Editing a nanobody against a DUF1905 domain

The target was a DUF1905 domain-containing protein from Burkholderiaceae.

Target sequence: MKRIYTYKGFEIAVELEPVWEASGNITLLPPRGFIAVVHIRTAGATRLMIAPIRLTADNQQPFATEAAALMAGFSAGQRVVDDTLVQ

Starting nanobody, numbered sequentially along its chain: QVQLQESGGGLVQAGGSLRLSCAASGRTDSIRRMGWYRQAPGKERELVATIFRGGITNYADSVRGRFTIARDNAKNTVYLQMNSLNPEDTAVYYCNAQSFNRRSLTFYDYWGQGTQVTVSS

Co-folded model of the target and the binder:
Amino acid sequence: MKRIYTYKGFEIAVELEPVWEASGNITLLPPRGFIAVVHIRTAGATRLMIAPIRLTADNQQPFATEAAALMAGFSAGQRVVDDTLVQ
Amino acid sequence: QVQLQESGGGLVQAGGSLRLSCAASGRTDSIRRMGWYRQAPGKERELVATIFRGGITNYADSVRGRFTIARDNAKNTVYLQMNSLNPEDTAVYYCNAQSFNRRSLTFYDYWGQGTQVTVSS
Repeated sequence: MKRIYTYKGFEIAVELEPVWEASGNITLLPPRGFIAVVHIRTAGATRLMIAPIRLTADNQQPFATEAAALMAGFSAGQRVVDDTLVQ
Repeated sequence: QVQLQESGGGLVQAGGSLRLSCAASGRTDSIRRMGWYRQAPGKERELVATIFRGGITNYADSVRGRFTIARDNAKNTVYLQMNSLNPEDTAVYYCNAQSFNRRSLTFYDYWGQGTQVTVSS
């Protein structure tokens, strides 16, 4: 899943990366969580702002839900943009 | 322009620790992010850790929990504390700084010369 938001002249793209259980048994399991991968660039620019930010929840655990991962990714992206624009 | 000077690399046994330092000089007021990348022989350069001006940190999954990036705000210096090193961490480590030019709305990257980290078994 990938969502793109425009914020203060930047594009913030949040892509979710599912984290699967490691198992020795053959089972069908849902992902145990999601990593939020945040990409930031100036709108209309051909070059990306540097390597993506990979976000986890507290204690370095994946986010429990897609919604939590997306919200965290957008919030972090907004903070990075705000910090970029400060003199 | 921004100049980056790295230090702290070397040879260490598996399980050991090293601390890398990178001092930025020149037009440092425009720096928005600093960090470390690494490149092992035959591999592409990869992100290790970065820290943004506002304190947000970013780590590669392979180093998360073992490496810590920190910034000394007073000296425009970033540090990479590398603990629990293993032979797969062997690489040339490059300091990186990214600046933002508000007039051109452009990000510029600056790179150090690289410092070798070698982890023996």

Nothing was measured in a lab: every structure was computed, and every effect was judged from the predicted interface.

We began with R53L+R102G. The binder's R53, in CDR2, only grazed target D83, V86 and Q87, while R102, in CDR3, hydrogen-bonded to the backbone of target L85 and lay against Q87. This mutant was dropped, being predicted to bind worse. The complex could not be placed reliably, but glycine has no side chain to make that hydrogen bond, which may have contributed.

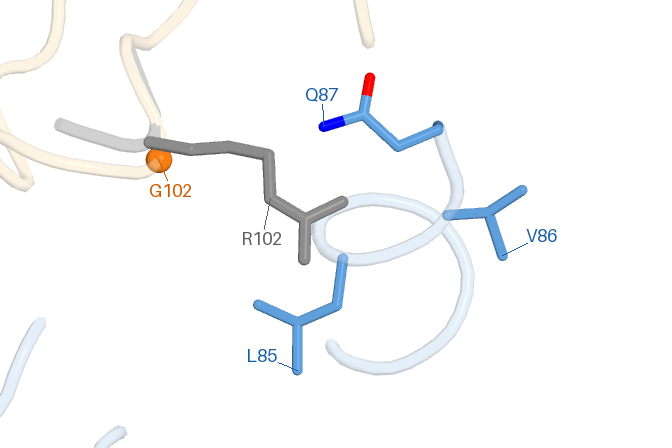
R102G, overlaid on the earlier pose near target L85, V86 and Q87, with the old side chain gray, the new one orange and target residues blue. The close-ups each come from a single predicted structure, whose polar contacts are dashed; only those that persist from model to model count as bonds in the text.

Next came F52M+R102Y, changing the same arginine along with the CDR2 phenylalanine that rested on target I53 and V80. The mutant was a weaker predicted hit than the working design. Its pose was uncertain; losing either the flat ring or the charged hydrogen-bond donor could have been responsible.

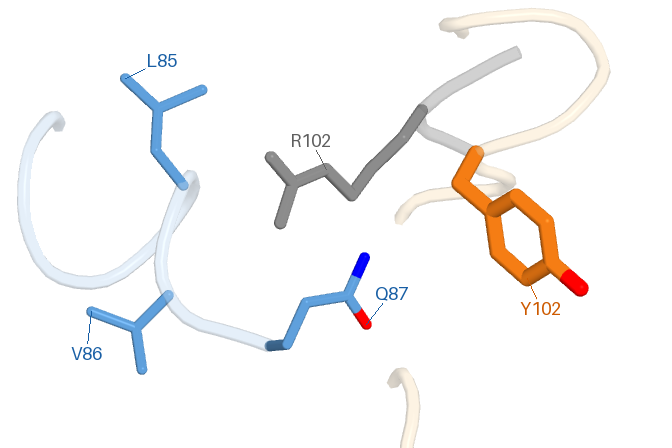
R102Y, overlaid on the earlier pose near target L85, V86 and Q87.

Q98F replaced a CDR3 glutamine that leaned on I50, in a target strand. In the prediction, this was a neutral change, and the starting sequence remained the working design. The phenylalanine touched the same I50, so the extra hydrophobic bulk apparently found nothing more to grip.

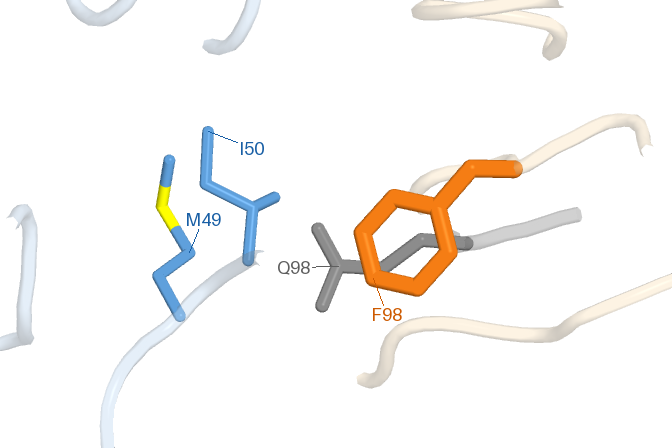
Q98F with target M49 and I50.

R53A+D109Y trimmed the arginine that brushed target D83, V86 and Q87, and replaced a CDR3 aspartate with no consistent target contact. The pair was expected to leave the binder less able to bind. No dependable pose emerged, and such sparse original contacts did not explain the loss.

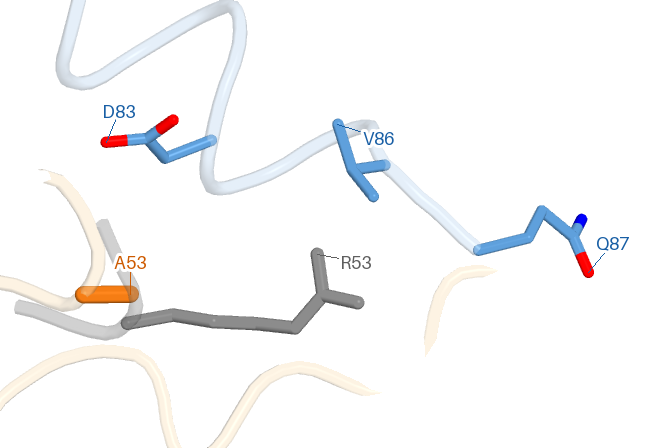
R53A with target D83, V86 and Q87.

F52T+N58T changed two CDR2 residues. F52 sat on target I53 and V80, while N58 touched I53 and hydrogen-bonded to the backbone of target P52 and R54. This mutant was predicted to stick less well than the working design. Its placement was unclear, but threonine is probably too short to replace either the ring's coverage or the asparagine's reach.

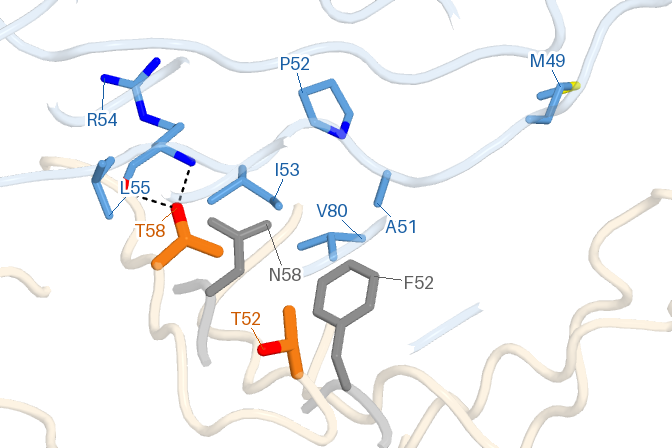
F52T+N58T with target residues including P52, I53, R54 and V80.

I56V shortened a CDR2 isoleucine that rested against A76 and R79 on the target's helix. It was a keeper, predicted to bind better, and became the working design. Valine retained both contacts and added target V80. Elsewhere, the binder's R53 settled against D83, and its R32 traded backbone hydrogen bonds to T84 and V86 for another bond to T84 and contact with I50, while its F100 left target F10. Removing one carbon perhaps let the loop seat more snugly on the helix.

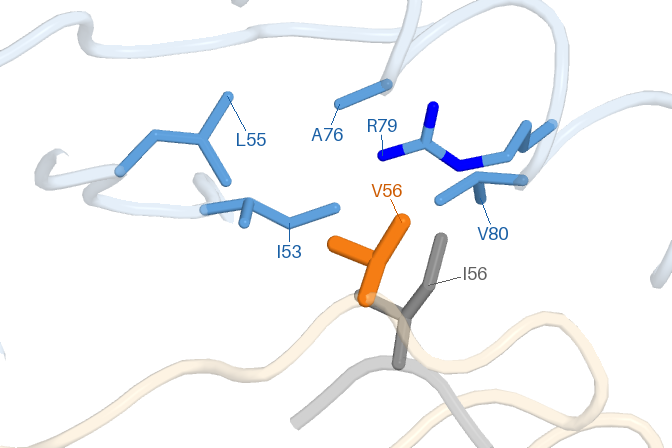
I56V with target I53, L55, A76, R79 and V80.

R32H+R102M removed two binder arginines. R32, in CDR1, touched target I50 and T84 and hydrogen-bonded to the latter; R102 bonded to the L85 backbone and touched L85 and Q87. The mutant was a far weaker predicted hit than the working design. No trustworthy pose was found, plausibly because neither replacement offers arginine's long, positively charged reach toward the target's C-terminal end.

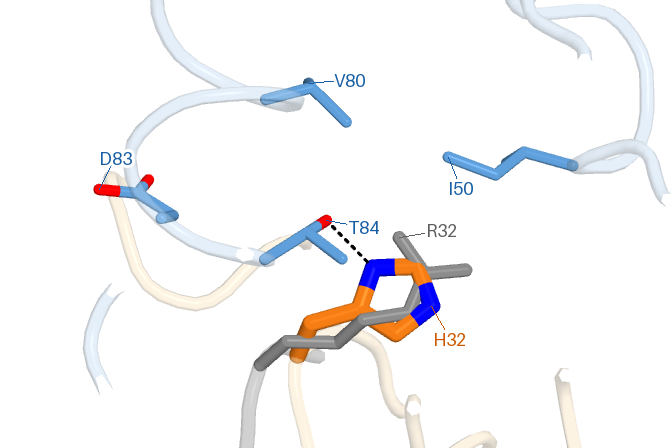
R32H with target I50, V80, D83 and T84.

F52L+F100L swapped two rings for leucines. The binder's F52 covered target I53 and V80, and its CDR3 residue F100 covered L48 and T84. The computed result was a large setback, with no reliable pose. Leucine is still hydrophobic, so the size or flatness of at least one ring seemed to matter.

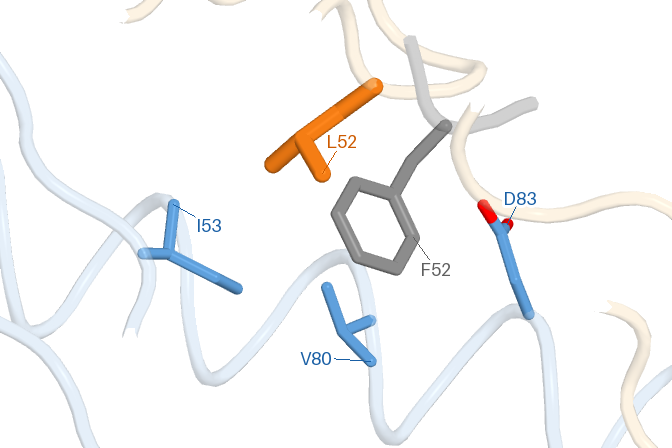
F52L with target I53, V80 and D83.

R102Y+F107M altered CDR3, where R102 held target L85 and Q87, and F107 lay across L48, I50 and T84. These edits were expected to leave the binder much less able to bind. The pose was unresolved. R102Y had already appeared in one losing pair, so the loss could not be pinned on the ring at 107.

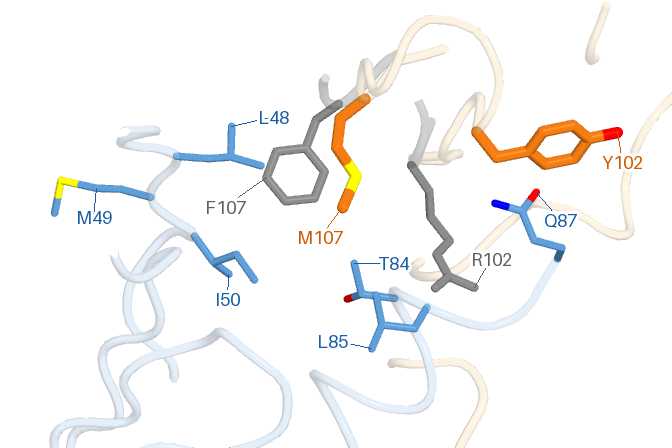
R102Y+F107M, overlaid on the earlier pose near target L48, I50, T84, L85 and Q87.

F52W+Q98K enlarged the ring on target I53 and V80 and replaced the binder's Q98, which by then had no stable contact. The mutant was predicted to stick far better, and it became the working design. W52 touched target I50 and V80, while K98 made no lasting contact. The binder's R32 gave up its I50 contact and its earlier bond to T84, and now hydrogen-bonded to the backbone of D83, T84 and V86. The broad indole may have filled the space between strand and helix better, though the two edits were not tested separately.

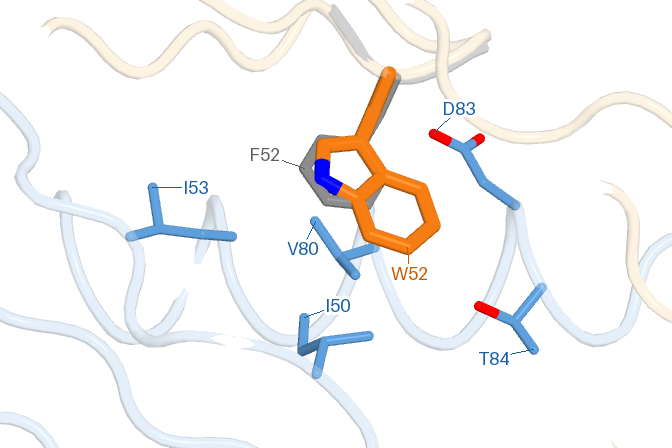
F52W with target I50, I53, V80, D83 and T84.

G54N+N58I changed the binder's G54, whose backbone hydrogen-bonded to target D83, and N58, which touched I53 and bonded to the R54 backbone. This one was dropped, with much worse predicted binding and no credible pose. A side chain at 54 might crowd the helix, and isoleucine at 58 cannot make a side-chain hydrogen bond.

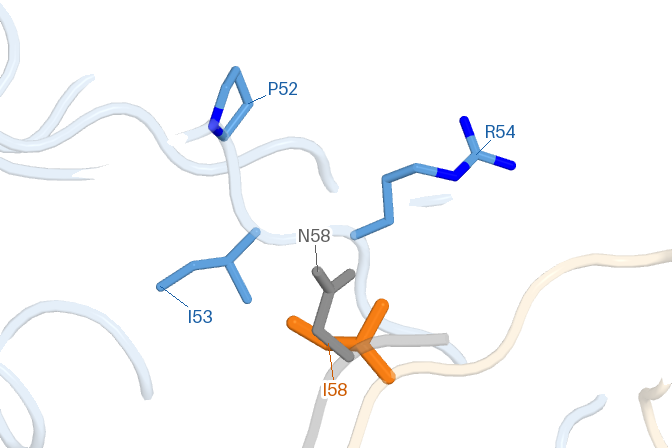
N58I with target P52, I53 and R54.

N58K+R102E replaced that same asparagine, along with the binder arginine that now touched only target Q87. The mutant was a much weaker predicted hit than the working design. Its pose was indeterminate, but both charges looked ill suited: lysine could end up near target R54, and glutamate near the target's C-terminal carboxylate.

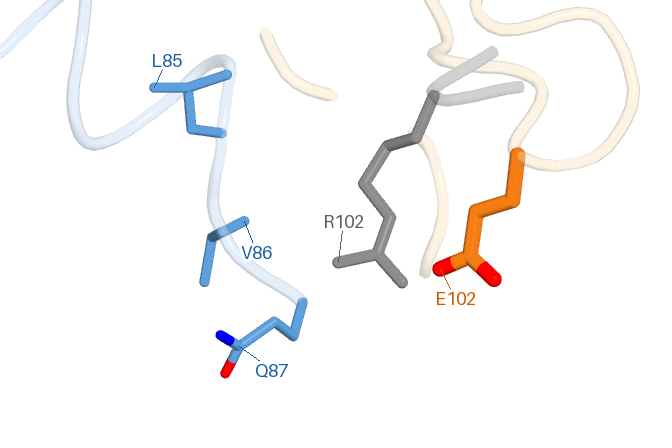
R102E, overlaid on the earlier pose near target L85, V86 and Q87.

R32E reversed the charge of the binder residue that bonded to the backbone of target D83, T84 and V86 and rested on the last two. The prediction showed a major setback, with no convincing pose. The end of a helix exposes carbonyl oxygens, which welcome arginine's donors; glutamate would probably be repelled by them and by nearby D83.

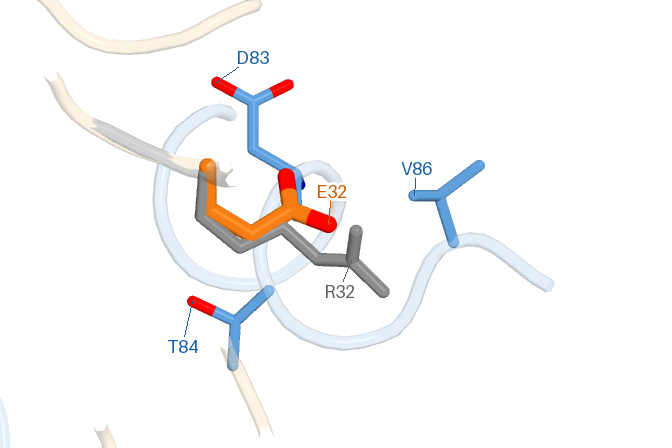
R32E, overlaid on the earlier pose near target D83, T84 and V86.

R32L+V56I changed that arginine again and restored isoleucine where the binder's V56 touched target I53, A76, R79 and V80. The pair was expected to leave the binder far less able to bind. No firm pose remained. Leucine cannot supply R32's hydrogen bonds, and the reversion may also have undone valine's earlier benefit.

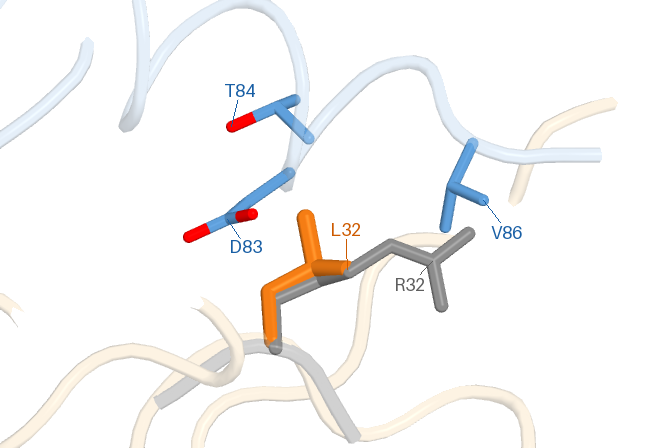
R32L, overlaid on the earlier pose near target D83, T84 and V86.

F100V+F107N removed two CDR3 rings, F100 on target T84 and F107 on M49, I50 and T84. This mutant was predicted to stick far worse than the working design. V100 had no consistent contact, and N107 merely brushed target L48. The binder's W52 picked up I53, but R32 lost its T84 backbone bond and its packing against V86. The rings likely covered the hydrophobic strand and helped steady the neighboring contacts.

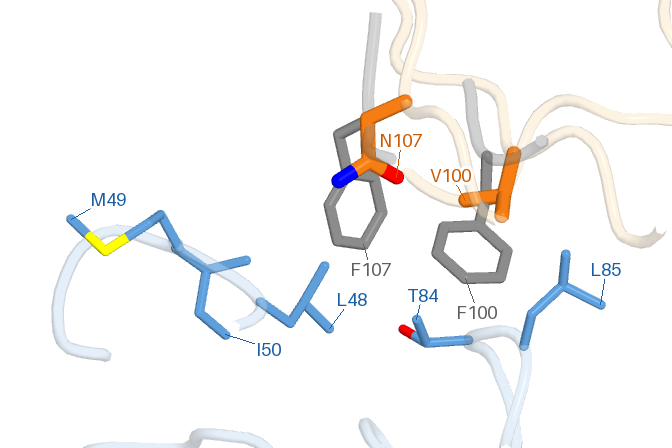
F100V+F107N with target L48, M49, I50, T84 and L85.

T57S+Y59W edited CDR2, where T57 skimmed target I53, R54 and L55, and Y59 leaned on Q60. The mutant was dropped for worse predicted binding. Both replacements kept those contacts, but the binder's V56 lost target I53. A small shift of the loop was possible, though the contacts explained little.

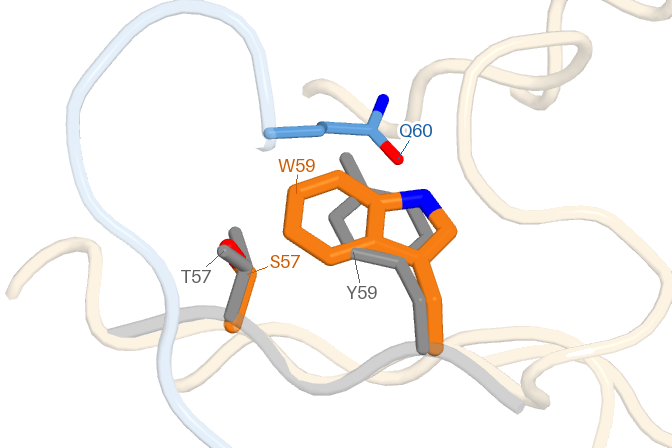
T57S+Y59W with target Q60.

W52M replaced only the binder tryptophan resting on target I50 and V80. It was a far weaker predicted hit than the working design, and could not be posed reliably. A slim, flexible chain presumably cannot fill the indole's space, consistent with the losses in every earlier mutant lacking a ring here.

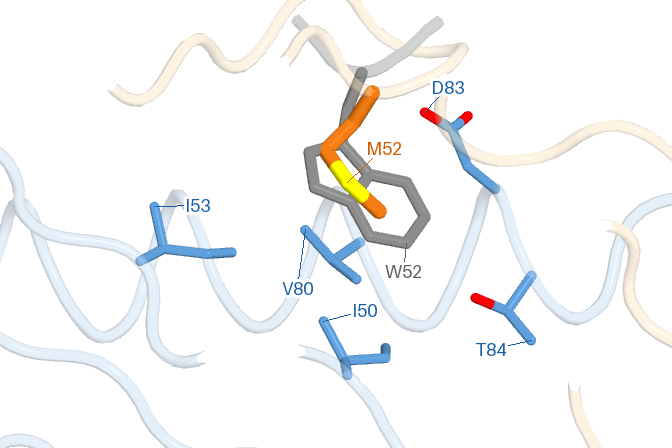
W52M with target I50, I53, V80, D83 and T84.

N101D+S104E put acidic side chains at two CDR3 positions with no regular target contact. The computed result was an improvement, and the mutant became the working design. Neither new residue gained a steady contact, so the interface offered no direct explanation. The acids might have stabilized this arginine-bearing loop.

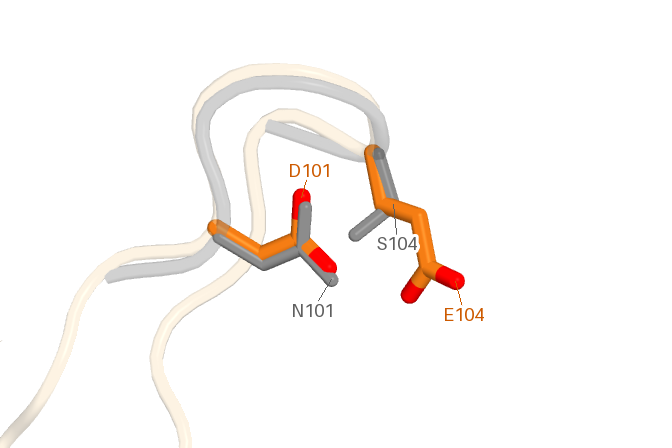
N101D+S104E, with no target residue close enough to draw.

S99T added a methyl group to another CDR3 residue without a stable contact. It was expected to leave the binder less able to bind, and was not kept. T99 still did not engage the target, but the binder's R102 gained contact with target L85 while R32 lost its packing against V86. The branched side chain may have nudged the loops.

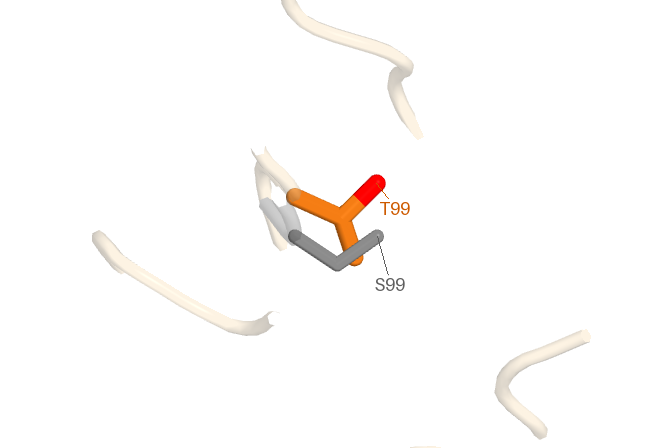
S99T, with no target residue close enough to draw.

The best design overall carried F52W+I56V+Q98K+N101D+S104E. It had a confidently modelled interface and was predicted to bind far better than the starting nanobody.

Final sequence: QVQLQESGGGLVQAGGSLRLSCAASGRTDSIRRMGWYRQAPGKERELVATIWRGGVTNYADSVRGRFTIARDNAKNTVYLQMNSLNPEDTAVYYCNAKSFDRRELTFYDYWGQGTQVTVSS

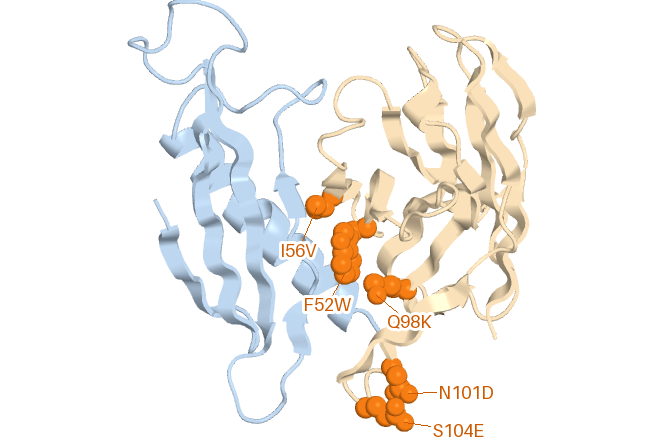
The final complex, with the target pale blue, the binder pale orange and the side chains that differ from the start as orange spheres.

So what did this target want? The predictions favored hydrophobic cover across its strands and helix: a large aromatic at binder position 52 over target I50 and V80, a compact valine at 56 against A76, R79 and V80, and phenylalanines at 100 and 107 over L48, I50 and T84. They also favored arginine at binder position 32, bonding to the target backbone where the helix ends. Keeping the binder's R53 and G54 beside target D83, N58 beside the R54 backbone and R102 beside Q87 looked prudent, although those positions were only changed in pairs.

Away from direct contact, the predictions favored acids at binder positions 101 and 104 together, and serine over threonine at 99. They argued against shrinking the aromatic contacts, removing the hydrogen-bond donors and, especially, putting a negative charge at position 32.